Scientist: The target is an ArpU family transcriptional regulator: MQQLAFMDIELDKETRRKAEKLLSSYRNLDAIIKTQELEIAPKMTINYEPSESQRGNQFYSDTEQVVMLRERVDFNKLTKEKLHRIYNSLKPIQRQIWDLRYCDGMTDSYVYNELELTDRAYYRLKREMIAIVAEAFCLS

The starting binder is this nanobody, with both chains numbered sequentially: QLQLVESGGGLVQAGGSMRLSCAASRNISSDLMGWHRQAPGKQRELVAKILGTYTTFADSVKGRFTISRDNTKNTVYLQMNSLKVEDTAVYYCAAFDFVSAELYWGQGTQVTVSS

Modelled complex:
């Protein structure tokens, strides 16, 4: 029942595009998060030196910038956590499709030839992956 | 790109109720929507967030606050019941677009709870 439901899911073009963009972002999220964390840490440490002068509300503006950056990092971590859980829940063959198609940027035909799949089997497995991502992120 | 406008704040007595609204300038059905608050001299903290039907609340408001949304009106609501003086803060609406990784904030609405 569940396998047939995933095979029959037809997502609109925009929803599929969003899900595929999320799949493509997965490998890069660690680097993005790590870079953002470096920007937060130095600003918080350096900006609290005793020699700073008070100028009304400027002190609070720097604090607001740090809070906004921290919130962005937290949301990117949530995105990565959700994608990571999906990745680990997929069939081994689907993880290979994700790695080759979306992380490495290979073409569909390269991937299904490399994995020794018929094009029919490949597109069925790919549609299932996309539908799972779309459901987990409420894209439709 | 995305504008968020909070409304519904004001003065309320402890034990009372208040409903905040956040109107978005576009469809928000796929966004992670949330409410944060900042009391004077304190850091901004998460109050509640919603994605689809899944909700998360800060421990300090569990059982007293609910969050909901009406996607046809591009609006998110925070229902605050059994209000305490400690709930006094500026409340901010937030939206996170997972696809673009963009985070948007409203300008905030003041909630003041008097004893």
């Amino acid at each position: 029942m569940q396998q047939l439901a995933f095979m029959d899911i037809e997502l609109d073009k925009e929803t599929r595009r969003k899900a595929e963009k999320l799949l493509s972002s997965y490998r890069n999220l660690d680097a993005i998060i790590k870079t953002q964390e470096l920007e937060i840490a130095p600003k918080m440490t350096i900006n609290y030196e005793p020699s700073e002068s008070q100028r009304g509300n400027q002190f609070y503006s720097d604090t607001e910038q740090v809070v906004m950056l921290r919130e962005r990092v937290d949301f990117n971590k949530l995105t990565k956590e959700k994608l990571h859980r999906i990745y680990n829940s997929l069939k081994p063959i689907q993880r290979q499709i994700w790695d080759l198609r979306y992380c490495d940027g290979m073409t569909d035909s390269y991937v299904y030839n490399e994995l020794e799949l018929t094009d029919r089997a490949y597109y069925r497995l790919k549609r299932e992956m996309i539908a799972i991502v779309a459901e987990a992120f409420c894209l439709s | 790109q995305l504008q968020l406008v909070e409304s519904g704040g004001g003065l309320v007595q402890a034990g009372g109720s208040m409903r905040l609204s956040c109107a978005a300038s576009r469809n928000i059905s796929s966004d992670l929507m949330g409410w944060h608050r900042q009391a004077p001299g304190k850091q901004r903290e998460l109050v509640a967030k919603i994605l689809g039907t899944y909700t998360t609340f800060a421990d300090s408001v569990k059982g007293r606050f609910t969050i909901s949304r009406d996607n046809t009106k591009n609006t998110v609501y925070l229902q605050m019941n059994s209000l305490k003086v400690e709930d006094t803060a500026v409340y901010y609406c937030a939206a996170f677009d997972f696809v673009s990784a963009e985070l948007y904030w409203g300008q905030g609405t003041q909630v003041t709870v008097s004893s």

All structures and binding effects here are model predictions, not experimental findings.

Give me a call on swapping the binder's serine 100 to glutamate and leucine 103 to isoleucine: keep, cut, or indifferent?

Colleague: Keep; predicted binding improves greatly, and this mutant becomes the parent. In CDR3, Ser100 has no steady partner, whereas Glu100 forms a salt bridge with target Lys21. Ile103 retains leucine's contact with target Phe75 and adds Glu71 and Arg72. Elsewhere, binder Phe98 gains target Phe75 and binder Trp105 gains target Met68. Together these gains seem to outweigh losing binder Ser30's hydrogen bonds to the target backbone and binder Leu51's contact with target Cys138.

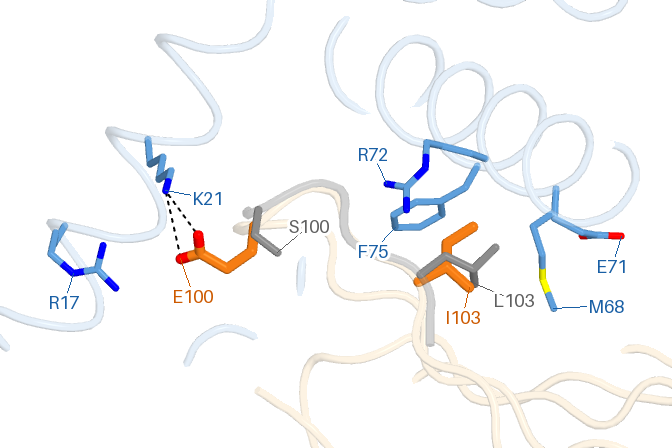
Serine 100 to glutamate and leucine 103 to isoleucine, with old side chains gray, new ones orange, and target Lys21, Glu71, Arg72 and Phe75 blue. Throughout, dashed lines are the polar contacts of just the one model drawn; the description keeps to bonds found in a majority of the models.

Scientist: Could you check whether phenylalanine 96 to methionine with isoleucine 103 to threonine gives the target a stronger partner than the parent?

Colleague: No, a far weaker one is predicted. In the parent's CDR3, Phe96 rests on target Phe75, and Ile103 on target Glu71, Arg72 and Phe75. The mutant cannot be placed reliably, perhaps because it gives up both an aromatic ring and nonpolar bulk against that helix.

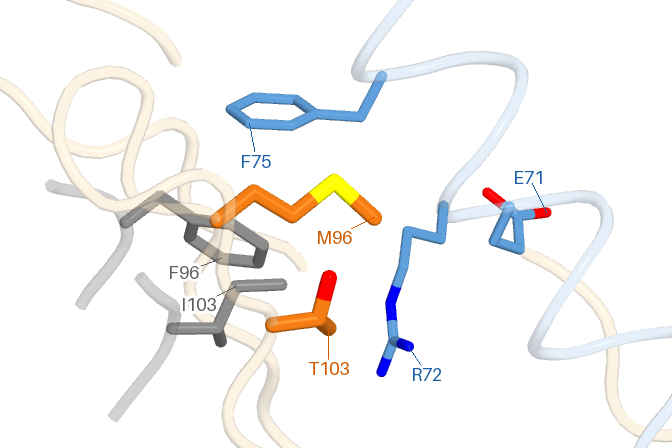
Phenylalanine 96 to methionine and isoleucine 103 to threonine, with target Glu71, Arg72 and Phe75.

Scientist: Is serine 30 to tyrosine with phenylalanine 98 to leucine an upgrade for binding?

Colleague: No, it's a large predicted downgrade, with no dependable bound structure. The parent's Ser30, in CDR1, meets target Leu139, while its Phe98 nestles among target Phe75, Leu78, Thr79, Lys82 and Phe137. Leucine may underfill that site, or tyrosine may crowd the target's terminal loop.

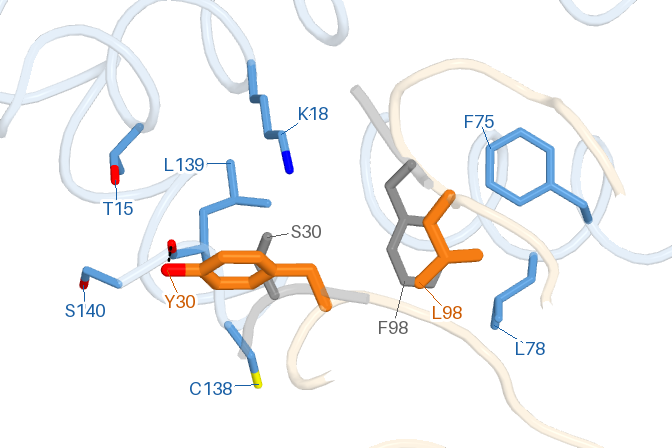
Serine 30 to tyrosine and phenylalanine 98 to leucine, with target Phe75, Leu78, Cys138 and Leu139.

Scientist: Would the binder bind better or worse after phenylalanine 96 to valine and valine 99 to isoleucine?

Colleague: Far worse, the predictions suggest. The ring facing target Phe75 goes, and binder Val99, which fits against target Lys18, Lys21 and Leu22, grows bulkier. Either could spoil the fit, but the mutant's own contacts are uncertain.

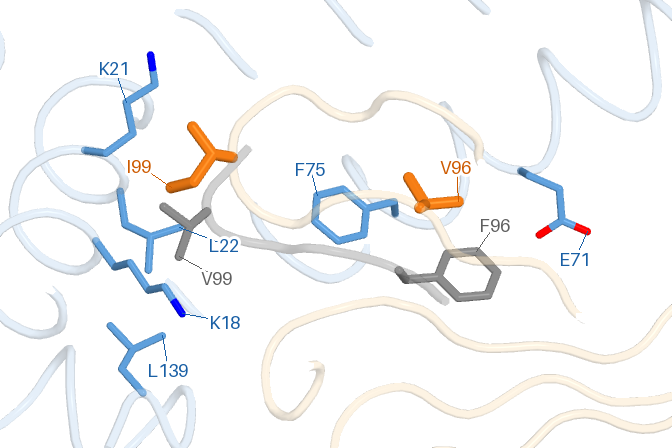
Phenylalanine 96 to valine and valine 99 to isoleucine, with target Lys18, Lys21, Leu22 and Phe75.

Scientist: What's your call on serine 29 to tryptophan with leucine 51 to aspartate: keep, cut, or indifferent?

Colleague: Keep; modelled binding improves, making this the new parent. In CDR2, Leu51 only grazes target Lys82, while Asp51 pairs with its positive charge. In CDR1, Trp29 lies against target Cys138, which Ser29 hardly reaches. Either swap could supply the gain.

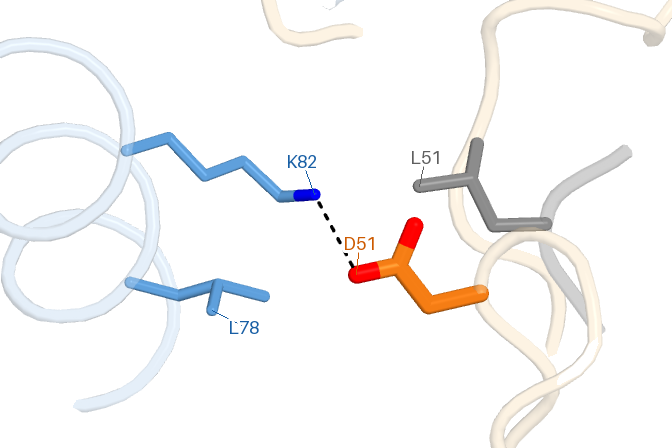
Leucine 51 to aspartate, with target Leu78 and Lys82.

Scientist: Does glutamate 100 to aspartate with isoleucine 103 to leucine make a stronger partner than this parent?

Colleague: No, a much weaker one is expected. Glu100 bridges to target Arg17 and Lys21 in this parent; the shorter Asp100 reaches only Lys21. Leu103 trades target Glu71 and Arg72 for Phe75. Salt bridges from binder Lys49 to target Glu71 and binder Glu102 to target Arg72 also disappear. Reach and branching seem to matter even when charge is preserved.

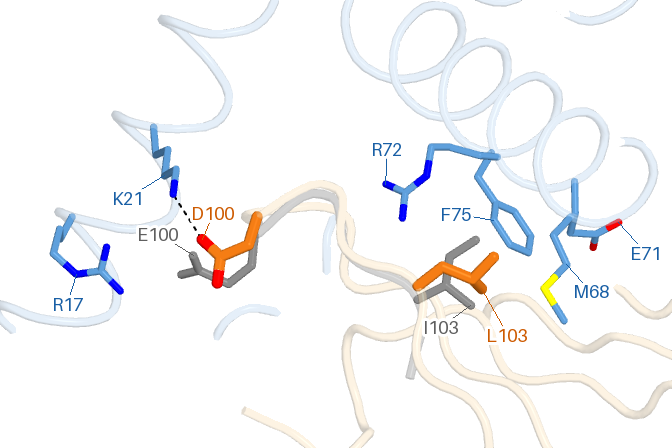
Glutamate 100 to aspartate and isoleucine 103 to leucine, with target Arg17, Lys21, Glu71, Arg72 and Phe75.

Scientist: Is serine 30 to tyrosine with aspartate 51 to phenylalanine an upgrade?

Colleague: No, it's a steep computed downgrade, and the binder's placement is unclear. Phenylalanine cannot replace Asp51's salt bridge to target Lys82, and tyrosine may be too large where Ser30 now meets target Cys138.

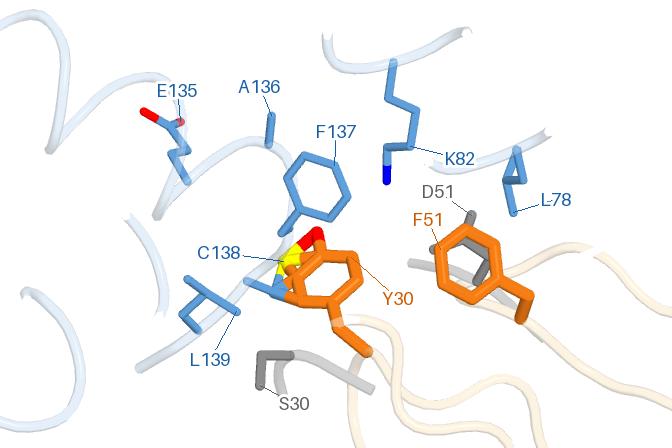
Serine 30 to tyrosine and aspartate 51 to phenylalanine, with target Lys82, Cys138 and Leu139.

Scientist: Would binding be better or worse after aspartate 51 to glutamate and aspartate 97 to tryptophan?

Colleague: Much worse, as modelled. Glu51 preserves the bridge to target Lys82, and CDR3 position 97 only brushes target Phe75 before and after. Those contacts don't explain the drop, though binder Glu102 loses its bridge to target Arg72, which may reflect a disturbed CDR3.

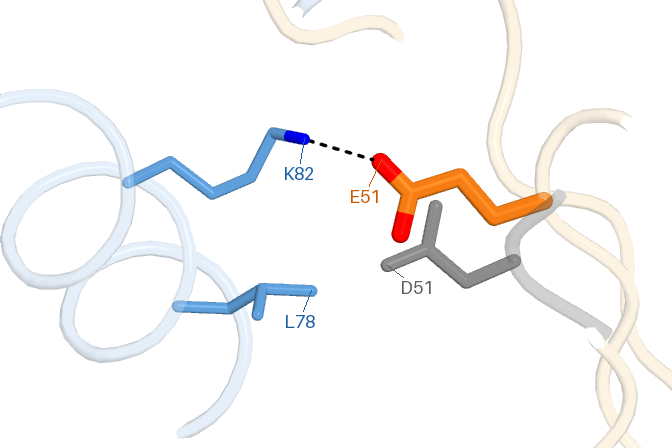
Aspartate 51 to glutamate, with target Leu78 and Lys82.

Scientist: Give me a call on serine 30 to valine with leucine 32 to methionine: keep, cut, or indifferent?

Colleague: Cut; predicted binding worsens sharply. In CDR1, Val30 keeps serine's contact with target Cys138 and adds Leu139. Met32 settles against target Phe75 and Leu78, where Leu32 merely skims Leu78. With packing apparently increased, the contacts leave this loss unexplained.

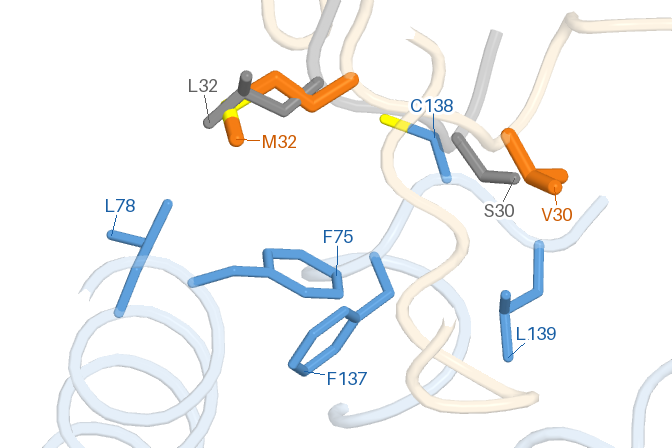
Serine 30 to valine and leucine 32 to methionine, with target Phe75, Leu78, Cys138 and Leu139.

Scientist: Could you check whether leucine 32 to valine with phenylalanine 96 to lysine gives a stronger partner?

Colleague: No, the prediction is a far weaker one, with no trustworthy arrangement. Binder Leu32 has little contact with target Leu78 to lose. Lys96 puts a charge where a ring meets target Phe75, a plausible cost, although the swaps aren't separated.

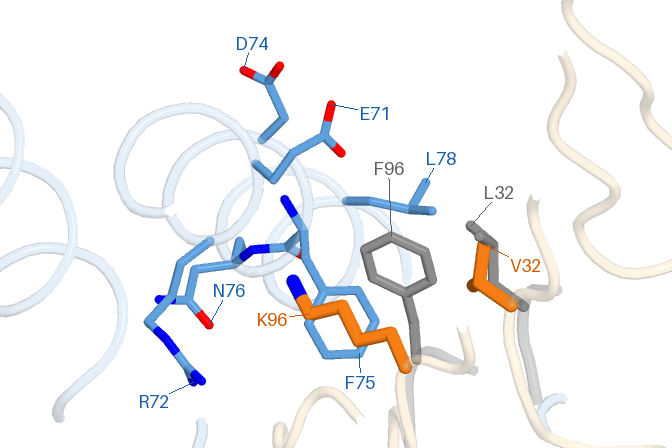
Leucine 32 to valine and phenylalanine 96 to lysine, laid onto the parent's pose, with target Glu71, Phe75 and Leu78.

Scientist: Is phenylalanine 96 to alanine with aspartate 97 to glycine an upgrade?

Colleague: No, it's a major predicted downgrade, and the complex is poorly defined. Alanine probably cannot cover target Phe75 as Phe96 does. Asp97 scarcely meets that ring, but glycine there could loosen CDR3.

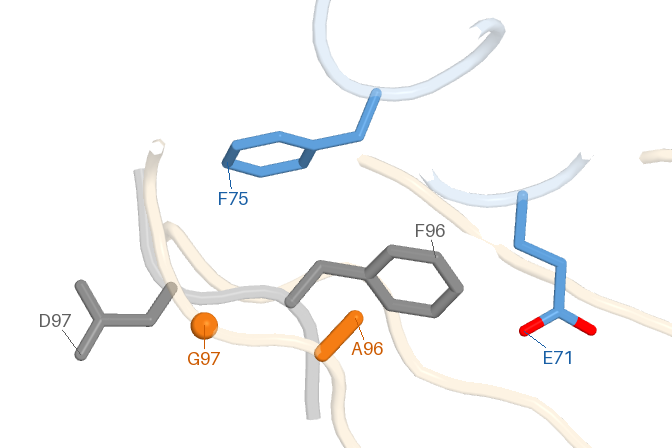
Phenylalanine 96 to alanine and aspartate 97 to glycine, with target Glu71 and Phe75.

Scientist: Would it bind better or worse after serine 30 to asparagine and aspartate 51 to methionine?

Colleague: Far worse, by prediction, with no clear docking position. Methionine lacks the charge that pairs Asp51 with target Lys82, and asparagine may fit less well than serine beside target Cys138.

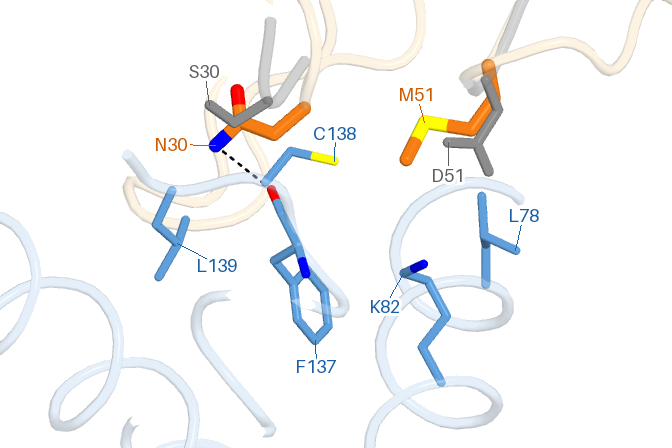
Serine 30 to asparagine and aspartate 51 to methionine, with target Lys82, Cys138 and Leu139.

Scientist: Keep, cut, or indifferent on serine 30 to tyrosine with lysine 49 to asparagine?

Colleague: Cut; computed binding falls steeply, and the new contacts can't be assigned. The parent's Lys49, in CDR2, forms a salt bridge with target Glu71, which neutral asparagine cannot do. Replacing Ser30 with a bulky ring beside target Cys138 may also contribute.

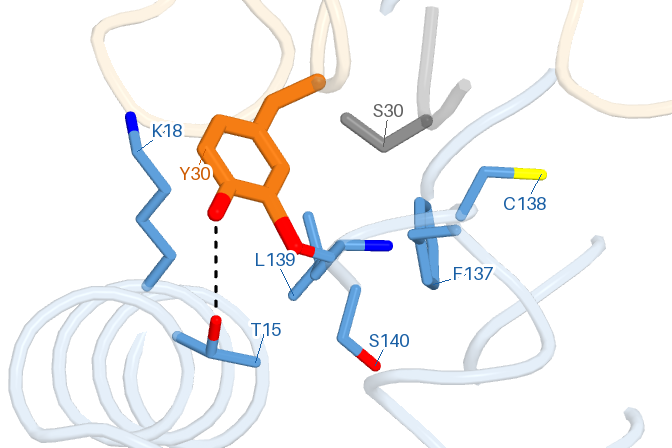
Serine 30 to tyrosine, with target Phe137, Cys138, Leu139 and Ser140.

Scientist: Does tryptophan 29 to asparagine with phenylalanine 98 to tyrosine give the target a stronger partner?

Colleague: Yes, a stronger one is predicted, and it becomes the parent. Tyr98 keeps the ring's contacts with target Phe75, Leu78, Thr79, Lys82 and Phe137, and adds a hydrogen bond to Lys82. Asn29 gives up tryptophan's packing on target Cys138, only grazing it and Ser140. The hydrogen bond may help, but neither swap is tested alone.

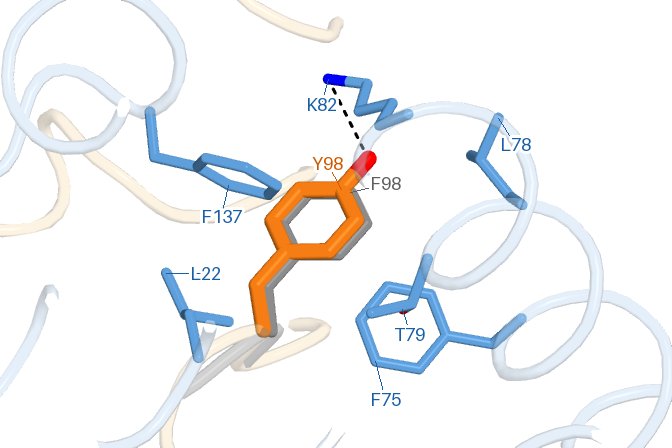
Phenylalanine 98 to tyrosine, with target Phe75, Leu78, Thr79, Lys82 and Phe137.

Scientist: Is phenylalanine 96 to tryptophan with isoleucine 103 to valine an upgrade over this parent?

Colleague: No, it's a predicted downgrade. Trp96 still lies against target Phe75, but Val103 hardly reaches target Arg72, whereas Ile103 covers both it and Glu71. The binder's framework His36 also loses its hydrogen bond and packing with target Glu71. A looser fit there may be the cost.

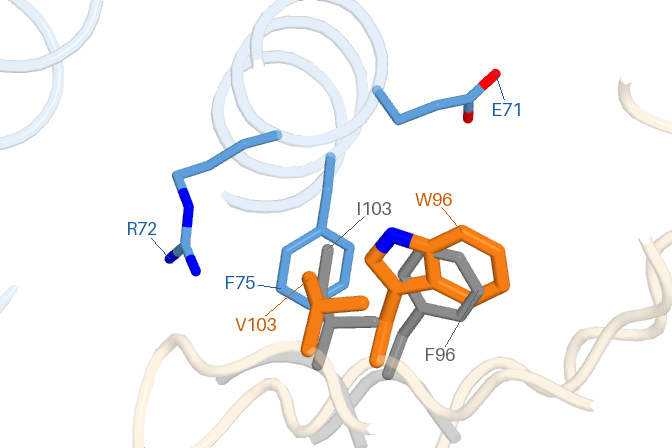
Phenylalanine 96 to tryptophan and isoleucine 103 to valine, with target Glu71, Arg72 and Phe75.

Scientist: Which design ranks highest overall?

Colleague: The one carrying Asn29, Asp51, Tyr98, Glu100 and Ile103. Its interface is modelled with confidence, and it is predicted to bind far better than the start: QLQLVESGGGLVQAGGSMRLSCAASRNINSDLMGWHRQAPGKQRELVAKIDGTYTTFADSVKGRFTISRDNTKNTVYLQMNSLKVEDTAVYYCAAFDYVEAEIYWGQGTQVTVSS

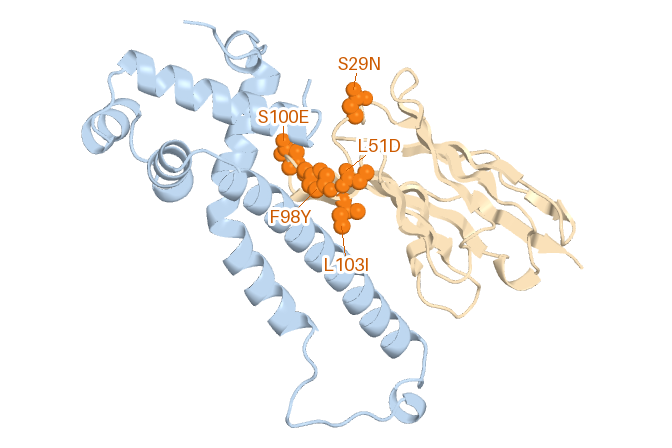
The final complex, with the target pale blue, the binder pale orange, and side chains that differ from the start as orange spheres.

Scientist: What does this target want from a binder?

Colleague: The predictions favor an aromatic core bordered by complementary charges. Binder Phe96 and Tyr98 cover target Phe75, with Tyr98 also hydrogen-bonding to target Lys82. Branched nonpolar side chains flank them: binder Val99 against target Lys18, Lys21 and Leu22, and binder Ile103 against target Glu71 and Arg72.

The binder's acidic Asp51, Glu100 and Glu102 pair with target Lys82, Lys21 and Arg72 respectively, and its Lys49 with target Glu71. Its framework residues His36, Gln38, Gln43 and Trp105 extend the interface along the target helix from Thr63 to Glu71.

The predictions disfavor mutants that remove the ring at binder position 96, neutralize 49 or 51, shorten 100, replace Ile103 or enlarge Ser30. Every swap comes paired with another, so these preferences for individual positions remain inferences.